# Mutational analysis of a nanobody designed against an EthD domain-containing protein

The target was an EthD domain-containing protein from Alphaproteobacteria, and the sequence used may represent a single domain of it. The site combined a helical surface with an adjoining strand and nearby loops, mixing hydrophobic side chains with arginines. All structures and binding outcomes described here are predictions from computed models, not measurements.

Target sequence: MFKAIILLKRRDDLPEAQFRDWWLSGHAPLVRQLPGLRKAVFNLLHEAPYDGVSELWFDSQADFEAAYATEAGKAVAADTLAHVSARIRMLAEEHVIVGA

Starting nanobody (VHH) sequence: EVQLVESGGGLVQAGGSLRLSCAASGFTFSIYLTTWYRQAPGKEREWVAAIDSDGYTNYADSVKGRFTISRDNSKNTVYLQMNSLKPEDTAVYYCNVAVELRGGKIKHYWGQGTQVTVSS

The predicted pose of the binder on its target:
Amino acid sequence: MFKAIILLKRRDDLPEAQFRDWWLSGHAPLVRQLPGLRKAVFNLLHEAPYDGVSELWFDSQADFEAAYATEAGKAVAADTLAHVSARIRMLAEEHVIVGA
Amino acid sequence: EVQLVESGGGLVQAGGSLRLSCAASGFTFSIYLTTWYRQAPGKEREWVAAIDSDGYTNYADSVKGRFTISRDNSKNTVYLQMNSLKPEDTAVYYCNVAVELRGGKIKHYWGQGTQVTVSS
């Protein structure tokens, strides 16, 4: 399973509460439309250099890249750019140490 | 040494066009987001447009359809093409680059600004 980890920092002129409301209520519905997305988790950070971390699971890196090339993926990327001063995508190989 | 140099501002009549440039040099770190802001006299700084390293863009509602942000990686330069300019677009325009440092820290670099004045 392939995982993308995305760190988000809100714009300085955007209040934290407005960023959180956008992210969970406005942005998350767009993420649900990504083709090939198996699982998504949004993590609100506290007392950290970033405001949020999203985790997105796909079958492969190619599936992740293809998802973001679709109209749904372009909408996700564009929506993010309107709300952040930084967005860092990290590609991860997940190793489960303790499972359910 | 890291430097951002904005250029392309000036005086233009309403309906005219200008192209702003944000040339980056000295950056050794891999990923950044480039954002244009503007600040008119007596007003708060306003977000205008952004472009990421993959080429995705977005714009403030007030400039959508008139401004276009683009990037030339060969010159390490981001452009803001401003068409159909209005007196309300008069402001100092700043570029901001967000750079990922080691340890996942983000550092922002600001240019000194370029003045855009749109006369009626």

Residues are numbered sequentially along each chain, not by an antibody scheme. In the starting model, the binder's CDR2 met the target's arginines: Asp52 formed a salt bridge with Arg87 and rested against Leu81, while Asp54 paired with Arg89. In the same loop, Tyr56 and Asn58 hydrogen-bonded to the target backbone at the helical residues Tyr68 and Ala78, respectively.

Leu33 of CDR1 lay against target Val84 and Ser85, and framework Trp47 against target Arg11 and Ala82. In CDR3, Glu100, Ile106 and His108 together covered target strand residues Ser85, Ala86 and Ile88, and the Gly104 backbone hydrogen-bonded to target Tyr50. Each step was built on and compared with the baseline, the best design up to that point.

## 1. Asp54His

With Asp54His in CDR2, the binder was predicted to bind more weakly. Aspartate had formed a salt bridge with target Arg89, and histidine offers no negative charge to replace it. The mutant could not be placed reliably on the target, so its contacts were unknown, and it was discarded.

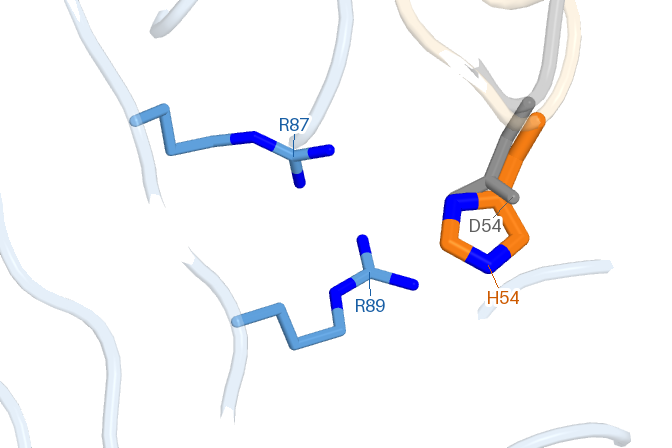
Asp54His is shown near target Arg87 and Arg89, with the old side chain in gray, the new one in orange and target residues in blue. Each close-up shows one of several predicted models, with close polar atoms joined by dashes; a bond that most other predictions lack is treated as absent in the text.

## 2. Ala50Val

Ala50Val in CDR2 left predicted binding essentially unchanged. Alanine had only grazed target Leu81, whereas the larger valine sat against it. Binder Leu33 also gained contact with target Ala86, but binder Asn58 lost its packing with target Ala78. These changes may have offset one another, and Ala50 was retained.

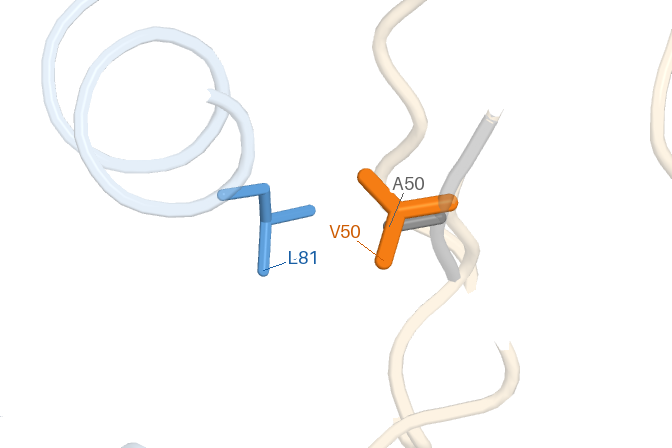
Ala50Val is shown beside target Leu81.

## 3. Ile31Trp

The CDR1 mutant Ile31Trp ranked about level with the baseline. Neither side chain made sustained contact with the target, so the added aromatic surface apparently went unused. Nearby binder Leu33 picked up contacts with target Leu81 and Ala86 without evident benefit, and the mutation was not kept.

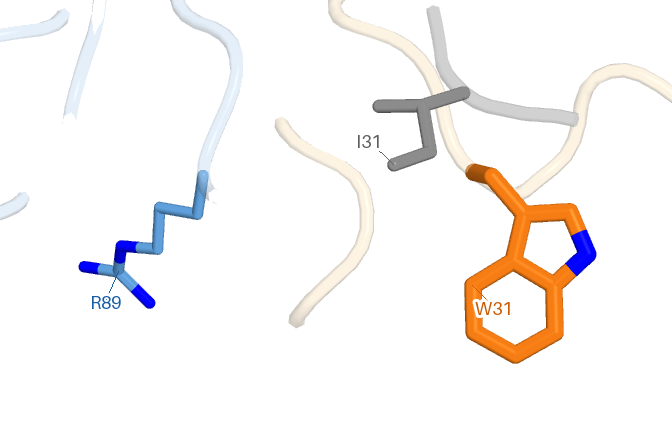
Ile31Trp is shown with target Arg89.

## 4. Ile31Tyr and Asp54Asn

Combining Ile31Tyr in CDR1 with Asp54Asn in CDR2 reduced predicted binding. No reliable binding mode emerged. Binder Ile31 had no lasting contact to lose, whereas asparagine removed the charge with which Asp54 paired with target Arg89. That made Asp54Asn the likelier cause, although neither mutation was tested alone. Both were dropped.

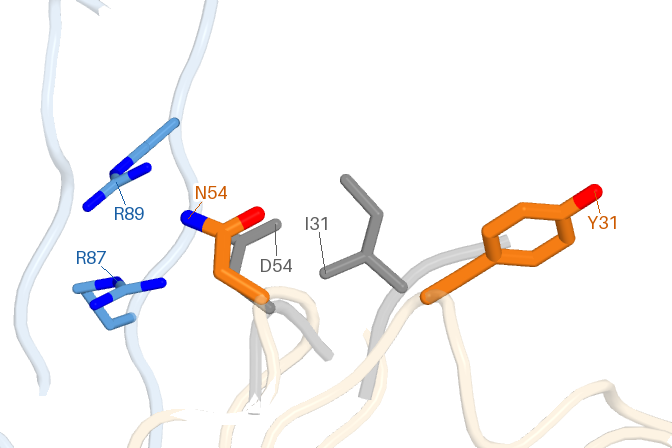
Asp54Asn and Ile31Tyr are shown with target Arg87 and Arg89.

## 5. Leu33Tyr

Computed binding went down sharply with Leu33Tyr in CDR1. Leucine had fitted against target Val84 and Ser85, where a loop runs into the strand. A larger, rigid ring may have been hard to accommodate there, but the modelled complex was too uncertain to show this. The baseline kept Leu33.

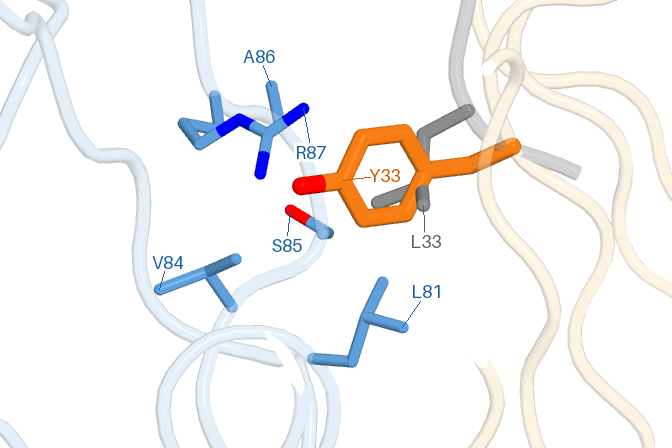
Leu33Tyr is shown with target Leu81 and Val84 through Arg87.

## 6. Leu33Trp

Leu33Trp produced a far poorer predicted binder. It put a bulky indole where leucine had met target Val84 and Ser85, and again no dependable placement was found. The result was consistent with a preference for a smaller aliphatic side chain, and the mutation was rejected.

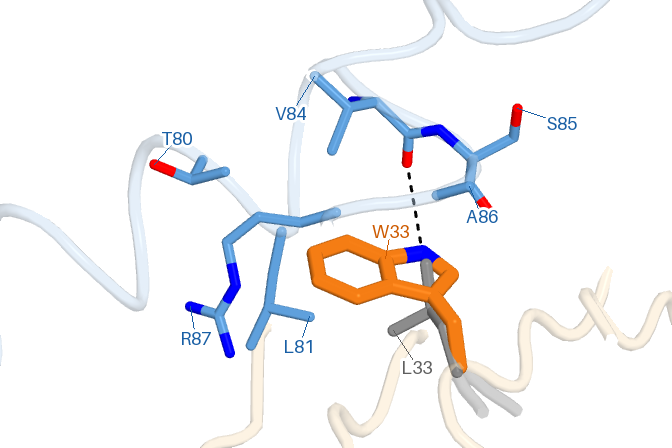
Leu33Trp is shown with target Thr80, Leu81 and Val84 through Arg87.

## 7. Leu33Asp and Ile51Leu

The pairing of Leu33Asp in CDR1 with Ile51Leu in CDR2 ranked far worse than the baseline. Its contacts could not be assigned with confidence. Binder Ile51 had only brushed target Leu81, and its replacement was conservative, whereas aspartate put a charge where leucine had met target Val84 and Ser85. The cost of burying that charge was a plausible cause, though the two effects were not separated. Neither mutation was kept.

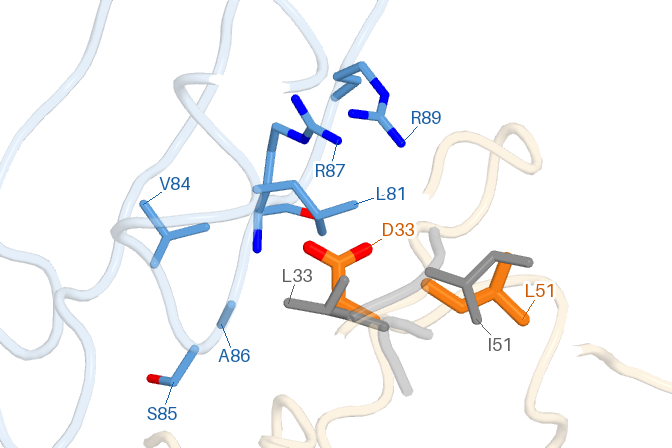
Leu33Asp and Ile51Leu are shown with target Leu81, Val84 through Arg87, and Arg89.

## 8. Glu100Trp

Predicted binding was reduced by Glu100Trp in CDR3. Both glutamate and tryptophan lay against target Ile88, so the larger side chain found no new partner. The contacts did not explain the decline, and Glu100 stayed.

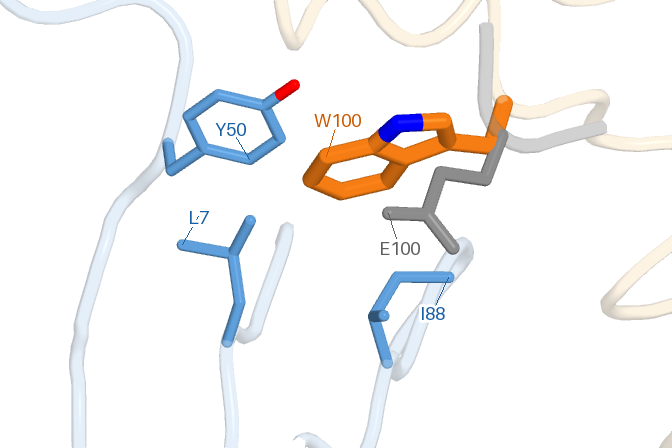
Glu100Trp is shown with target Leu7, Tyr50 and Ile88.

## 9. Asp54Phe

Asp54Phe in CDR2 gave a poorer predicted binder. A nonpolar ring cannot form the salt bridge that aspartate had made with target Arg89. Aromatic rings can stack against arginine, but the mutant had no trustworthy modelled arrangement in which to look for this. It was set aside.

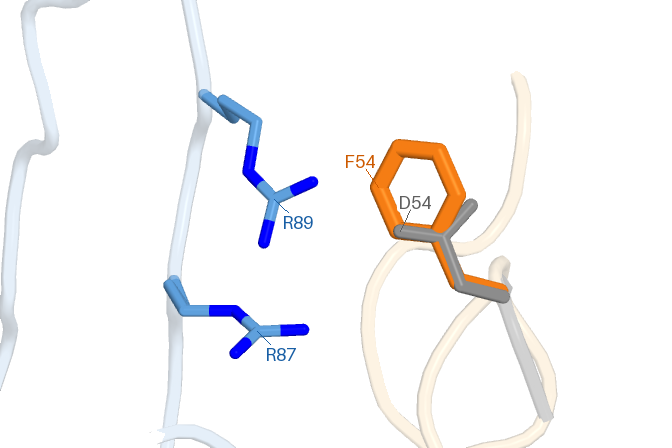
Asp54Phe is shown near target Arg87 and Arg89.

## 10. Asp54Tyr

With Asp54Tyr, computed binding stayed about the same. The salt bridge to target Arg89 gave way to a tyrosine lying against that arginine, which apparently compensated. A negative charge was therefore not indispensable here. The contrast with phenylalanine suggested a role for the hydroxyl group, although no hydrogen bond was identified. The starting design remained the baseline.

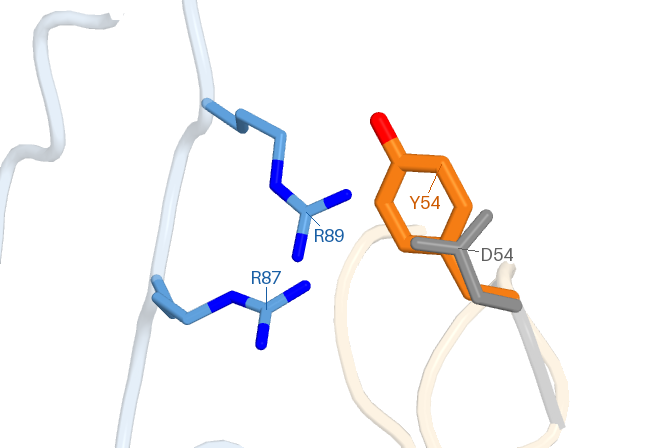
Asp54Tyr is shown near target Arg87 and Arg89.

## 11. Gly104Phe

The CDR3 mutant Gly104Phe was predicted to bind more tightly. Glycine had contributed only a backbone hydrogen bond to target Tyr50, whereas phenylalanine settled against target Leu7, Tyr50 and Met90. The gain probably came from covering hydrophobic surface that a residue without a side chain could not reach. This design became the baseline.

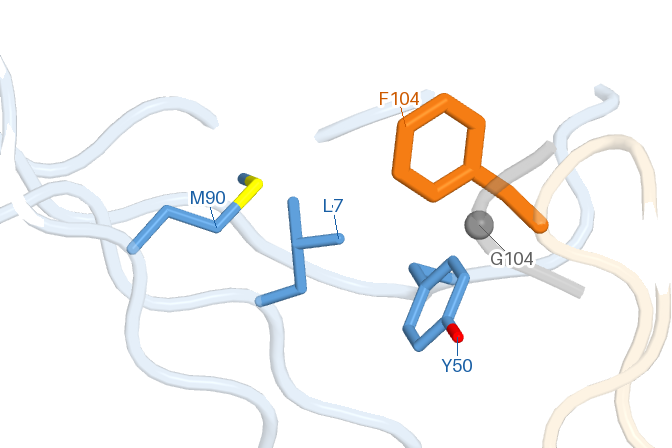
Gly104Phe is shown with target Leu7, Tyr50 and Met90.

## 12. Asp52Glu

Asp52Glu in CDR2 greatly reduced predicted binding relative to the new baseline. Glutamate kept the salt bridge with target Arg87 and the contact with target Leu81, and binder Ala50 also came to rest on Leu81. However, the close packing that aspartate had made with Arg87 was lost. Charge alone was evidently insufficient, and the extra methylene may have spoiled a snug fit. Asp52 was retained.

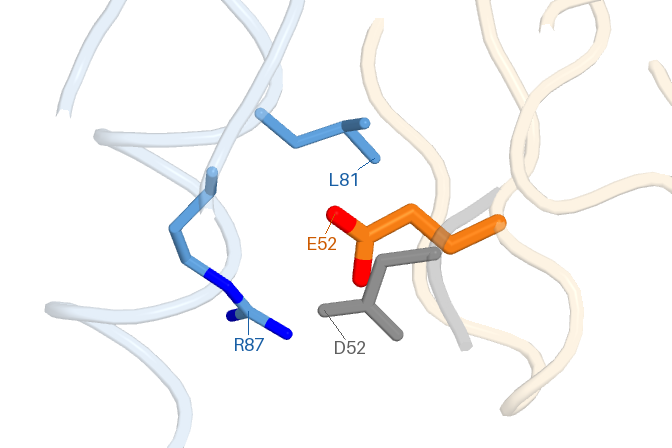
Asp52Glu is shown with target Leu81 and Arg87.

## 13. Lys105Arg

Predicted binding was effectively unchanged by Lys105Arg in CDR3. Lysine had no persistent target contact, and arginine only skimmed target Tyr50. Exchanging one positive residue for another at the edge of the interface seemed to matter little, and the baseline stood.

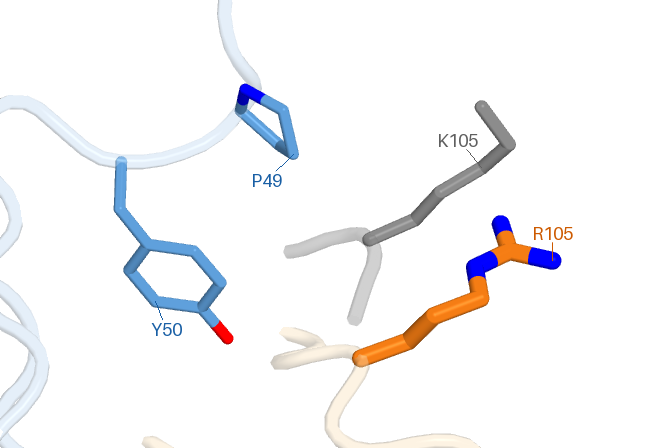
Lys105Arg is shown near target Pro49 and Tyr50.

## 14. Leu33Trp and Ser53Leu

Computed binding went down when Leu33Trp in CDR1 was combined with Ser53Leu in CDR2. Tryptophan kept leucine's contacts with target Val84 and Ser85 and added Leu81, Ala86 and Arg87, while binder Phe104 lost its packing with target Tyr50. Binder position 53 did not engage the target before or after.

A broader footprint thus did not make a better design. Bulk at position 33 may have disturbed the fit elsewhere, in keeping with step 6, but an effect of Ser53Leu could not be excluded. Both mutations were discarded.

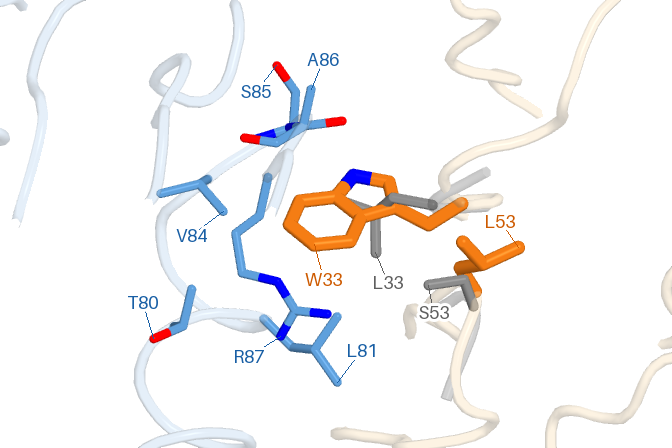
Leu33Trp and Ser53Leu are shown with target Thr80, Leu81 and Val84 through Arg87.

## 15. Phe104Val

The CDR3 mutant Phe104Val ranked worse than the baseline. Valine touched target Leu7 and Ile88 and made a backbone hydrogen bond to target Tyr50, but lacked the ring's packing with Tyr50 and Met90. Binder Leu33 and Glu100 also lost contact with target Val84 and Ile88, respectively. A small hydrophobic residue appeared unable to span this patch as well, so Phe104 was kept.

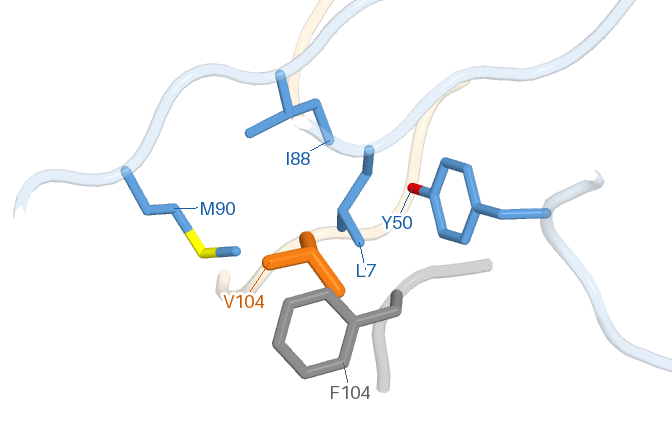
Phe104Val is shown with target Leu7, Tyr50, Ile88 and Met90.

## 16. Asn58Val

With Asn58Val in CDR2, the design was predicted to bind more weakly. Asparagine had touched target Ala78 and hydrogen-bonded to its backbone. Valine spread over target Ala78, Leu81 and Ala82 but could not make that bond, and binder Phe104 lost its packing with target Leu7 and Tyr50. The added nonpolar contact apparently did not repay these losses, and the mutation was rejected.

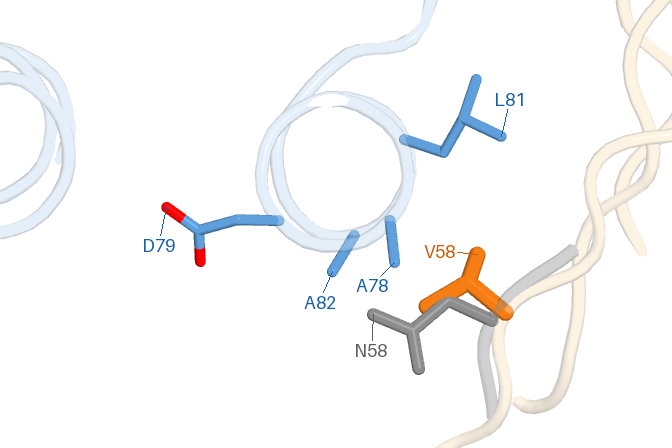
Asn58Val is shown with target Ala78, Asp79, Leu81 and Ala82.

## 17. Asp52Asn

Asp52Asn in CDR2 reduced predicted binding. Although similar in size to aspartate, asparagine kept neither the salt bridge with target Arg87 nor steady contact with target Leu81, and the binder shifted on the site. Binder Asp54 lost its salt bridge with target Arg89, and binder Leu33 and Glu100 parted from target Val84 and Ile88.

New contacts from binder Leu33 to target Leu81 and from binder Phe104 to target Ile88 did not make up the difference. The charge of Asp52 thus seemed to help orient the whole binder, and it was retained.

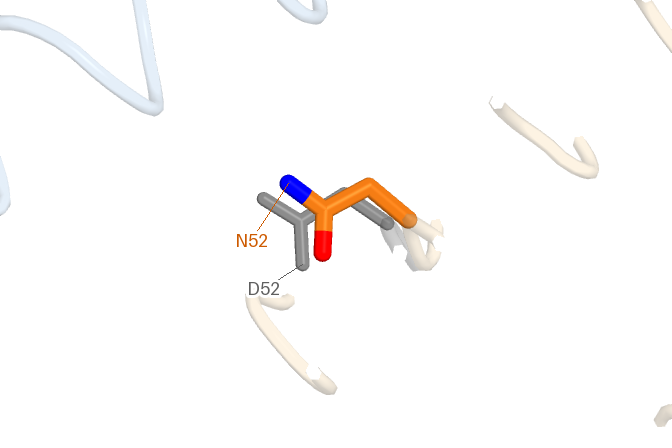
Asp52Asn is shown with the previous binder superimposed on the new pose and no target residue near enough to draw.

## 18. Tyr32Ile

Computed binding went up greatly with Tyr32Ile in CDR1. Tyrosine had made no consistent target contact, and isoleucine only lightly met target Ala86, Arg87 and Ile88. Meanwhile, binder Phe104 exchanged its packing with target Tyr50 for target Ile88. These modest changes did not account for so large a gain, although the smaller side chain may have let the loops seat better against the strand. Tyr32Ile joined Gly104Phe in the baseline.

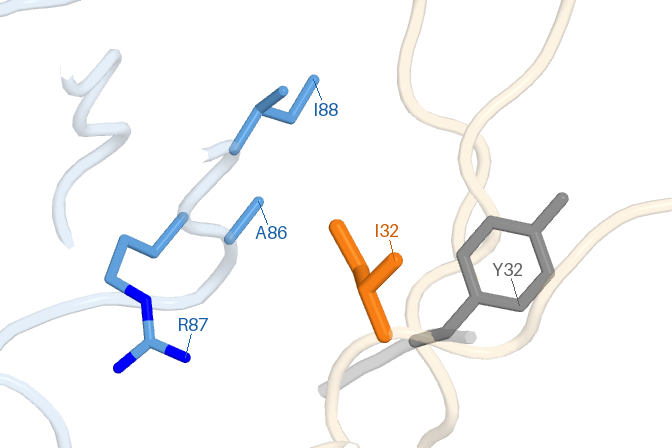
Tyr32Ile is shown with target Ala86, Arg87 and Ile88.

## 19. Asn58Ser and Gly103Tyr

Asn58Ser in CDR2 together with Gly103Tyr in CDR3 yielded a better predicted binder. Unlike valine, serine preserved the hydrogen bond to the backbone of target Ala78, and it touched both Ala78 and Leu81. Binder position 103 had no stable target contact as glycine or tyrosine, and binder Leu33 lost contact with target Val84.

Serine offered the more visible explanation, but replacing a flexible glycine could also have stiffened CDR3, so neither mutation could be credited alone. Both were carried forward.

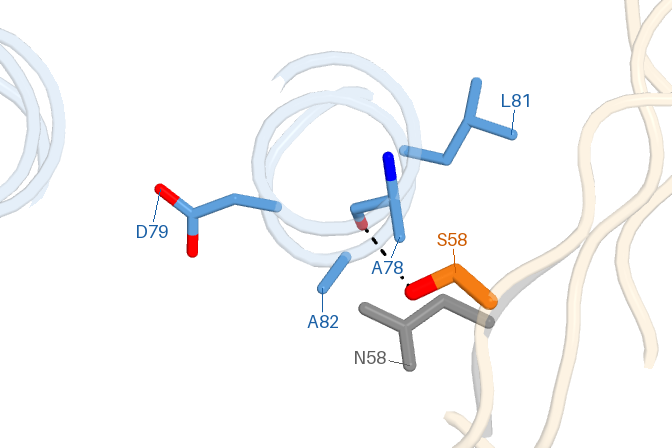
Asn58Ser is shown with target Ala78, Asp79, Leu81 and Ala82.

## Final design and target preferences

The best design overall came from step 19 and carried Tyr32Ile, Asn58Ser, Gly103Tyr and Gly104Phe. It was predicted to bind far more tightly than the starting nanobody, and its interface was modelled with confidence.

Final nanobody sequence: EVQLVESGGGLVQAGGSLRLSCAASGFTFSIILTTWYRQAPGKEREWVAAIDSDGYTSYADSVKGRFTISRDNSKNTVYLQMNSLKPEDTAVYYCNVAVELRYFKIKHYWGQGTQVTVSS

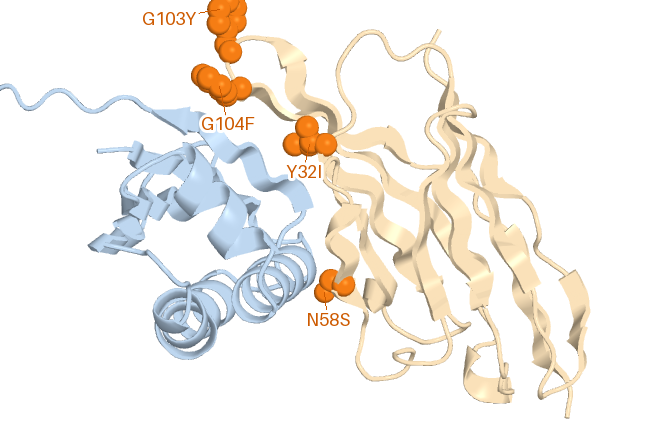
The final complex is shown with the target in pale blue, the binder in pale orange and the side chains that differ from the start as orange spheres.

The predictions favored precisely sized polar residues in CDR2. Opposite target Arg87, binder position 52 did best with aspartate, since both a longer acid and a neutral amide ranked worse. Opposite target Arg89, position 54 suited aspartate, with tyrosine the only comparable substitute tried. Along the helical surface, the models retained hydrogen bonds to the target backbone from binder Tyr56 and a small polar residue at position 58.

Along the target strands, the predictions favored hydrophobic coverage of suitable size. Phenylalanine outperformed glycine and valine at binder position 104, where it finally lay against target Ile88 and Met90 with a backbone hydrogen bond to Tyr50. Isoleucine was strongly preferred to tyrosine at binder position 32, and leucine remained best at position 33, beside target Ser85. Binder Trp47, Ile106 and His108 also kept their contacts, but like Tyr56 they were never varied.

The changes that the predictions disfavored were aromatic or acidic residues at binder position 33, altered length or charge at 52, histidine, phenylalanine and probably asparagine at 54, valine at 58 and tryptophan at 100. Larger side chains at 31, 50 and 105 brought no clear benefit. Added bulk helped most clearly where it reached uncovered hydrophobic surface and left the polar anchors intact.